Side-chain changes in a nanobody modelled against a Sporocytophaga DUF1573 protein

Target, a DUF1573 domain-containing protein from Sporocytophaga: MKKVFFACILLCSVNLTQGQYKEEPAIILEISHMKWDQKVINLGKIKLNNPSTATFRFTNNGTSPLIVSDVKASCSCTVAEFTKEPVGPGKSGQVKAQYNASKLGSFSKTVTVYYNEEGGMETLTIEGEVVE

Starting nanobody (VHH): DVQLVESGGGSVQAGGSLRLSCAASGRTSSIKYVAWFRQAPGKEREFVVAISVGEGSASYADSVKGRFTISVDNAKDTVYLQMNSLKPEDTAVYYCAAYVWNPRRRVIKTYWGLGTQVTVSS

Backbone model:
């Protein structure tokens, strides 16, 4: 809503909503240029001690490269890997998370993805149930 | 801190070639990615290419793919942009940008050069 203040100085800037410049008004910056196909993947029922992998895909909807700088799993029972090359505008990358399935029952594990936008952090979730 | 200086710009006729250099100084071991952008008069700055300094993989804008090649010389802390088959629409100020990962703060900081002019006449 860059529409508010003005009367004054803000007359020179657009109503701080949607798609103009980056950084100066924080109001719109909740919009991420990293567009995920889905942030939660349910692996369903998986067998004990049979590691299973979820693949999270993202697309760069922005005009600058997207760079994943690190991924951090919520536990050692989950390992993650990610696209290492820069992901240019309109291109896609991925994060893979593998759960080791070493305990019976329902699970929900997260992977945190850090990337090159201000406040650039995304939480991905794998879930399911380990059965005999 | 990182400082970037571009060079190698100039004037050429269409179909010609230029090689741009982006020389880095300061804490250059912290640079993980380098990109080139360009800005033509009256237009928004646009992405040209980015490369992972350690892994060597690059991503090109469609408008330059096949004509431009990015490379890294780690011994000289310099990134090159070889521009072949130049067209008048490649006329712009070219900027390099370095992306530095700060693992403690978990953010990437971007440093910009001042730019070098490329002019392609028809």
């Amino acid at each position: 809503m860059k529409k508010v203040f003005f009367a004054c100085i803000l007359l020179c800037s657009v109503n701080l909503t949607q798609g103009q410049y980056k950084e100066e008004p924080a109001i719109i910056l909740e919009i991420s240029h990293m567009k995920w196909d889905q942030k939660v993947i349910n692996l369903g029922k998986i067998k004990l001690n049979n590691p299973s992998t979820a693949t999270f895909r993202f697309t760069n909807n922005g005009t600058s490269p997207l760079i994943v700088s690190d991924v951090k799993a919520s536990c050692s029972c989950t390992v993650a890997e990610f696209t290492k090359e820069p992901v240019g505008p309109g291109k896609s990358g991925q994060v893979k998370a593998q759960y080791n399935a070493s305990k019976l029952g329902s699970f929900s594990k997260t992977v945190t993805v850090y990337y090159n936008e201000e406040g650039g952090m995304e939480t991905l979730t794998i879930e399911g149930e380990v059965v005999e | 801190d990182v400082q970037l200086v571009e060079s190698g710009g100039g004037s050429v006729q269409a179909g010609g070639s230029l090689r741009l250099s982006c020389a880095a100084s300061g804490r250059t071991s912290s640079i993980k990615y380098v990109a080139w952008f360009r800005q033509a008069p009256g237009k928004e700055r646009e992405f040209v290419v980015a490369i992972s300094v350690g892994e060597g993989s690059a991503s090109y804008a469609d408008s330059v793919k096949g004509r431009f090649t990015i490379s890294v010389d780690n011994a000289k802390d310099t990134v090159y942009l070889q521009m072949n088959s130049l067209k008048p629409e490649d006329t712009a100020v070219y900027y390099c940008a370095a992306y530095v990962w700060n693992p403690r703060r978990r953010v990437i900081k971007t440093y910009w050069g001042l730019g070098t002019q490329v002019t392609v006449s028809s």

All structures and outcomes here are computed, not measured. Residues are numbered sequentially along each chain, not by an antibody scheme.

The site spans target loops carrying Ser64, Pro65, Ile67, Lys84 to Pro89 and Asn116, and strands carrying Ser69, Asp70, Lys91 and Tyr114. All three CDRs of the starting binder touch it, as does the framework. Each design is made from the running best and compared with it.

Design 1. S57L in CDR2 and I108F in CDR3 together give a predicted gain. Binder Ser57 only grazes target Glu85 and Pro86, whereas leucine lies against Lys84 and Glu85, whose side-chain stems offer nonpolar surface. Phe108 keeps the isoleucine's contacts with target Ile67, Ser69 and Asn116. The pose shifts, and binder Glu55 leaves Lys84. Either larger side chain could account for the gain, and both are carried forward.

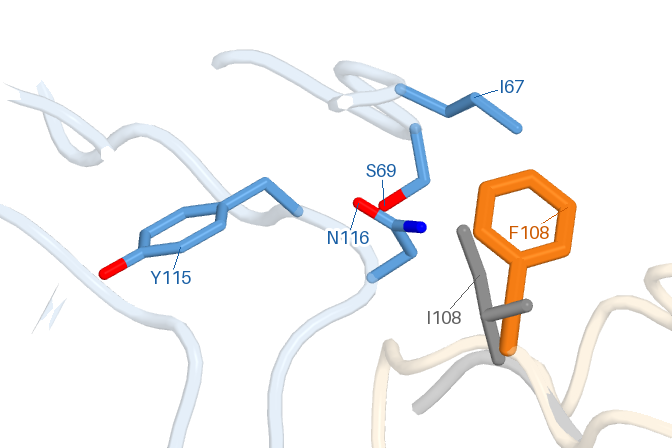
I108F beside target Ile67, Ser69, Tyr115 and Asn116, with the old side chain gray, the new one orange and target residues blue. The close-ups each come from a single predicted structure, whose polar contacts are dashed; a bond that most other predictions lack is treated as absent in the text.

Design 2. Y33W in CDR1 is predicted to strengthen binding. The tyrosine touches target Ile67 and Pro86, while tryptophan covers Ile67 and Ser69. The pose moves again, bringing binder Trp101 against target Tyr114. The broader ring probably fits this partly hydrophobic patch better, and the change is kept.

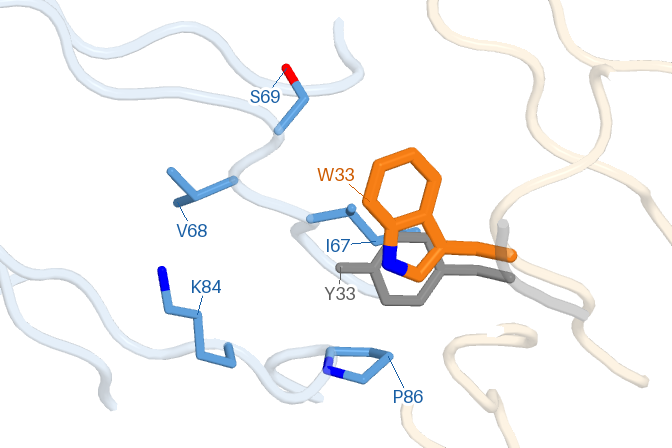
Y33W with target Ile67, Val68, Ser69, Lys84 and Pro86.

Design 3. With S52T in CDR2 and R106D in CDR3, the modelled interaction gets weaker. Thr52 sits more firmly on target Pro86 than serine does. However, binder Arg106 both rests on and hydrogen-bonds to target Tyr114, and the short, acidic aspartate holds no lasting contact. Binder Phe108 also loses target Ile67. These losses may outweigh the added packing, and neither change is kept.

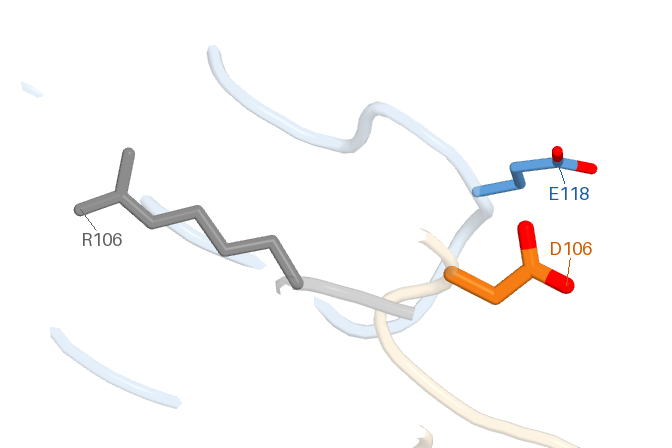
R106D near target Glu118, with the old binder laid onto the new pose.

Design 4. I51L and S59E, both in CDR2, score below the running best. Binder residue 51 hardly reaches target Pro86 in either form. Ser59 hydrogen-bonds to the Pro86 backbone, whereas glutamate, which cannot normally donate such a bond, rests against target Gly88. Binder Trp101 gains target Asp70, but binder Lys65 approaches the like-charged target Lys91. The lost bond and this repulsion are plausible causes.

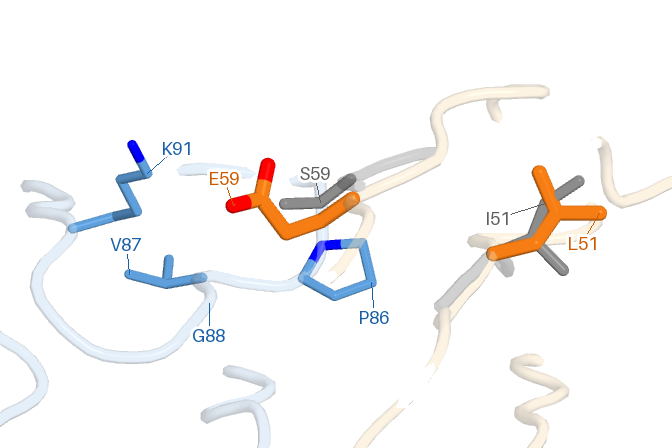
S59E and I51L with target Pro86, Val87, Gly88 and Lys91.

Design 5. The CDR3 pair Y99F and W101Q brings a large predicted loss. In a shifted pose, binder residue 99 moves from target Ile67 to Pro65, and Phe108 also loses Ile67. Glutamine retains neither of Trp101's contacts, with target Ser69 and Tyr114. Uncovering Ile67 and removing a broad ring could both contribute.

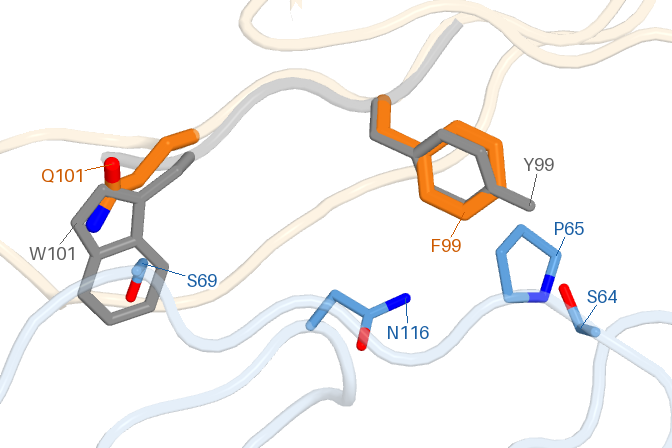
Y99F and W101Q with target Ser64, Pro65, Ser69 and Asn116, the old binder laid onto the new pose.

Design 6. W101Y alone ranks about level with the running best. Tyrosine stays on target Ser69 but does not reach Tyr114. Binder Arg106 also loses its hydrogen bond to Tyr114 and nears the like-charged target Lys72. These contacts thus appear dispensable with tyrosine at 101, but the running best retains tryptophan.

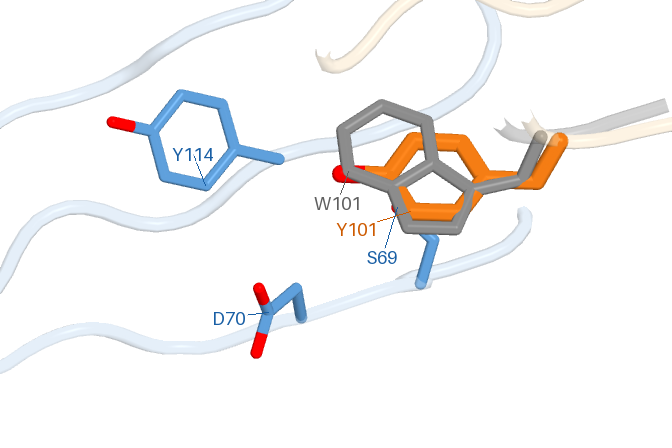
W101Y with target Ser69, Asp70 and Tyr114.

Design 7. Y99V and F108M, both in CDR3, rank far worse. Valine loses the tyrosine's hold on target Ile67 and finds no stable replacement. Phe108 by now touches target Ile67, Ser69, Tyr115 and Asn116, of which methionine keeps only Ser69 and Asn116. Binder Lys65 again nears target Lys91. Removing both rings from the hydrophobic Ile67 is a likely cause, though their shares cannot be separated.

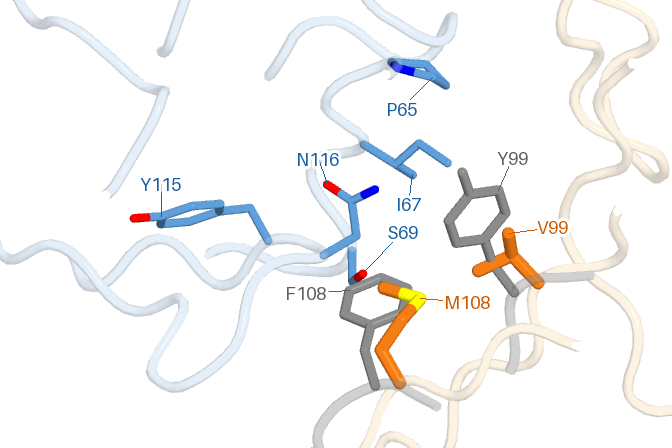
F108M and Y99V with target Pro65, Ile67, Ser69, Tyr115 and Asn116.

Design 8. W101F is predicted to weaken binding. Like tyrosine, phenylalanine keeps target Ser69 and loses Tyr114, so that lost contact does not by itself explain the result. New contacts from binder Ser59 to the target Gly88 backbone and from Tyr99 to target Pro65 do not compensate. Tryptophan and tyrosine each carry a polar group that phenylalanine lacks, which may suit the neighbourhood of Ser69 and Asp70.

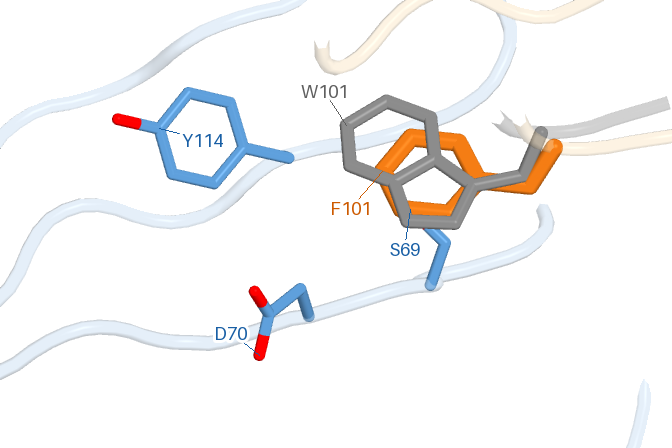
W101F with target Ser69, Asp70 and Tyr114.

Design 9. Under Y99E, the modelled interaction gets much weaker. Glutamate trades packing on target Ile67 for a hydrogen bond to Asn116. Binder Trp33 gains target Pro65 but loses Ser69, Phe37 loses Pro65, and Phe108 loses Ile67. This single change suggests that Tyr99 supports the packing around it, and that a charge is a poor substitute beside a hydrophobic patch.

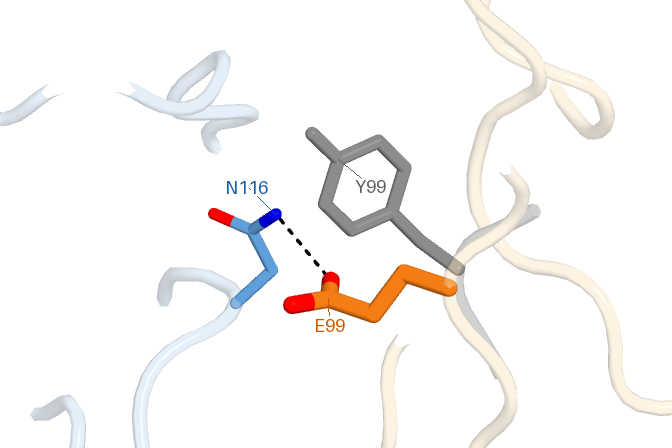
Y99E and target Asn116, with the old binder laid onto the new pose.

Design 10. S59Y in CDR2 scores far below the running best. Serine sits close enough to the target to hydrogen-bond to the Pro86 backbone. With tyrosine, the complex cannot be placed with confidence, so its contacts are unknown. The ring may simply be too large for the space against this loop.

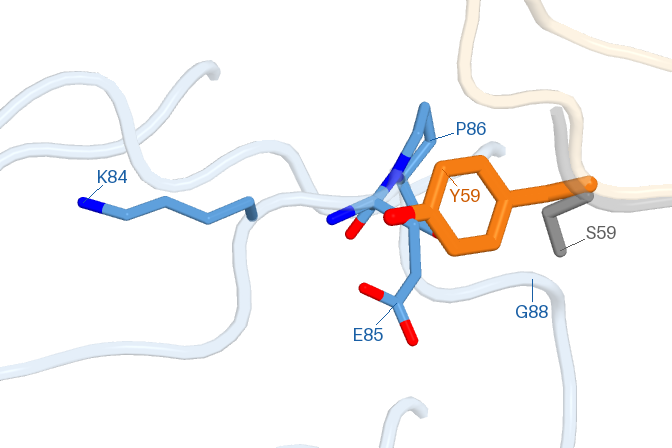
S59Y with target Lys84, Glu85, Pro86 and Gly88, the variant laid onto the earlier design's pose.

Design 11. E55L in CDR2, combined with W101Y, gives a large predicted loss. Binder Glu55 has no persistent contact, while leucine meets target Lys84. Tyr101 again keeps only target Ser69, and binder Tyr99 gains target Pro65. Because W101Y alone is about neutral, the loss points to E55L or to the combination. The contacts do not explain it, although removing an acidic group near a lysine could matter.

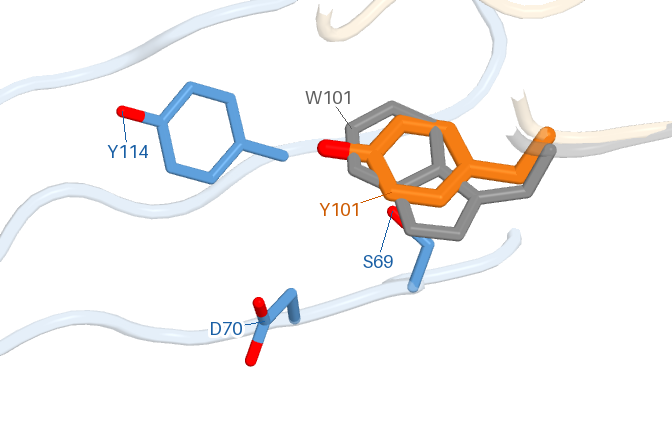
W101Y with target Ser69, Asp70 and Tyr114.

Design 12. With I31K in CDR1 and R106P in CDR3, the modelled interaction gets stronger. Lys31 just brushes target Ser69, where isoleucine makes no regular contact. Proline gives up the arginine's hydrogen bond but still packs against target Tyr114, and binder Tyr99 extends to target Pro65 and Asn116. Proline may stiffen the loop, and it removes a positive charge near target Lys72, but neither change is tested alone. Both are carried forward.

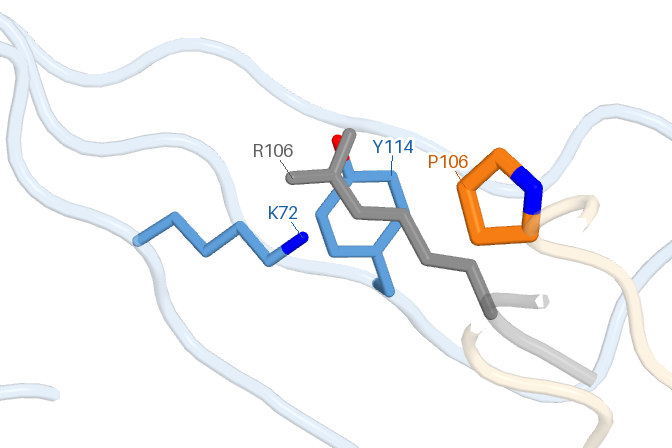
R106P with target Lys72 and Tyr114.

Design 13. I51S in CDR2 and F108V in CDR3 leave predicted binding about unchanged. Binder residue 51 stays at the fringe of target Pro86. Valine keeps only target Asn116, giving up Ile67, Ser69 and Tyr115. Meanwhile binder Lys31 hydrogen-bonds to the Ser69 backbone and Trp101 reaches target Asp70, perhaps offsetting the loss. A ring at 108 thus appears replaceable here, though the running best stands.

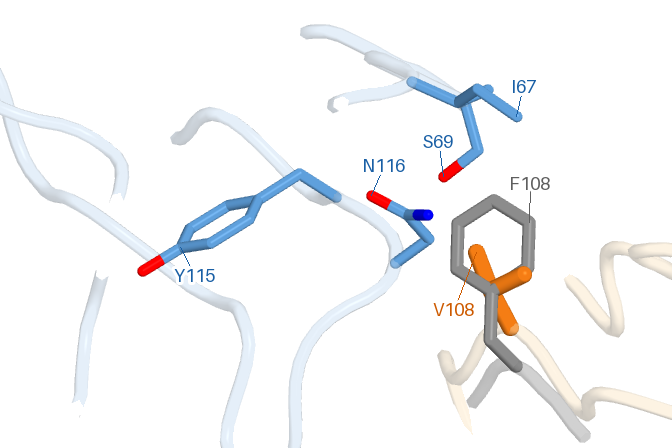
F108V with target Ile67, Ser69, Tyr115 and Asn116.

Design 14. Y99L and W101T in CDR3 rank worse. Leucine holds target Ile67 and Asn116 but loses Pro65, while threonine loses target Tyr114 and scarcely meets Ser69. The pose shifts, with binder Lys31 bonding to the Ser69 backbone and Glu55 touching target Lys84. The smaller side chains probably cover too little of the site, and neither is kept.

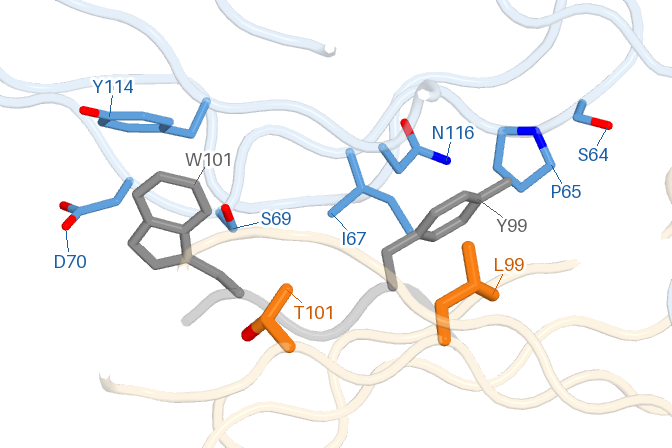
Y99L and W101T with target Ser64, Pro65, Ile67, Ser69, Asp70, Tyr114 and Asn116.

Design 15. S59N in CDR2 and P106S in CDR3 make little predicted difference. Asparagine reproduces the serine's packing and backbone hydrogen bond at target Pro86, and Ser106 touches target Tyr114 as proline does. Preserved contacts fit the level result, which also suggests that proline's rigidity is not essential. The running best is unchanged.

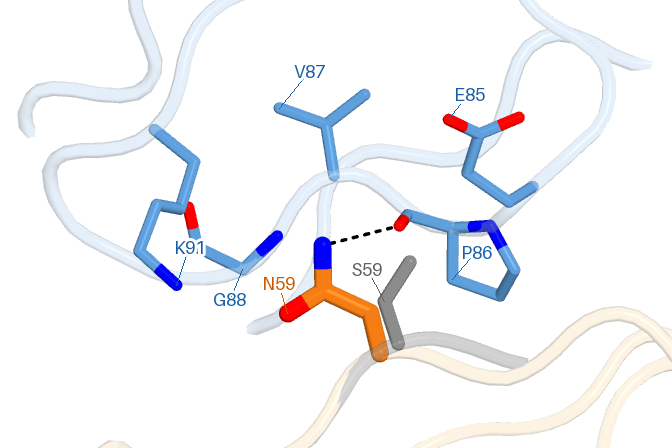
S59N with target Glu85, Pro86, Val87, Gly88 and Lys91.

The best overall is design 12, which carries I31K, Y33W, S57L, R106P and I108F. It ranks far better than the starting nanobody, and its interface is predicted with confidence.

Final sequence: DVQLVESGGGSVQAGGSLRLSCAASGRTSSKKWVAWFRQAPGKEREFVVAISVGEGLASYADSVKGRFTISVDNAKDTVYLQMNSLKPEDTAVYYCAAYVWNPRRPVFKTYWGLGTQVTVSS

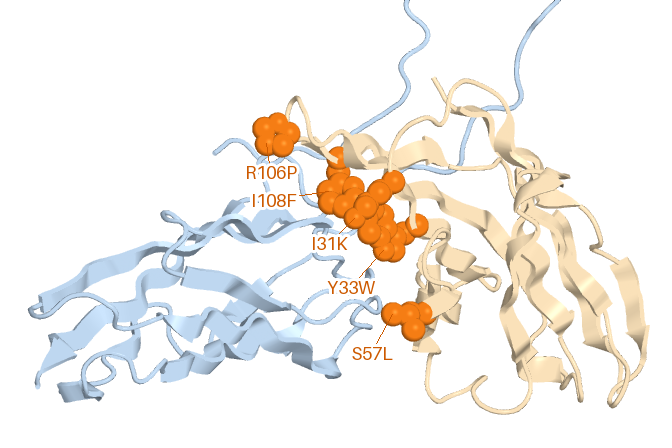
The final complex, with the target pale blue, the binder pale orange and side chains that differ from the start as orange spheres.

The predictions favor aromatic cover of the target surface around Pro65, Ile67 and Ser69. Binder position 33 does better with tryptophan than tyrosine, and every design that replaces Tyr99 ranks worse, although only glutamate is tried alone. Position 101, over target Ser69, favors a ring with a polar group, either tryptophan or tyrosine. Phe108 adds to this cover but seems less critical. At 106, the small, uncharged proline and serine both maintain contact with target Tyr114.

Along the target loop from Lys84 to Pro89, the predictions favor a small hydrogen-bond donor at binder position 59, serine or asparagine, and are compatible with leucine at 57. Binder Phe37, Phe47 and Ala50 pack around target Pro65, and Asp62 forms a salt bridge with target Lys91; these persist from the start but are never varied. The clearest changes to avoid are glutamate at 99, a bulky ring at 59 and phenylalanine at 101. Leucine at 55 and acidic residues at 59 or 106 also look unfavorable, on the evidence of paired changes.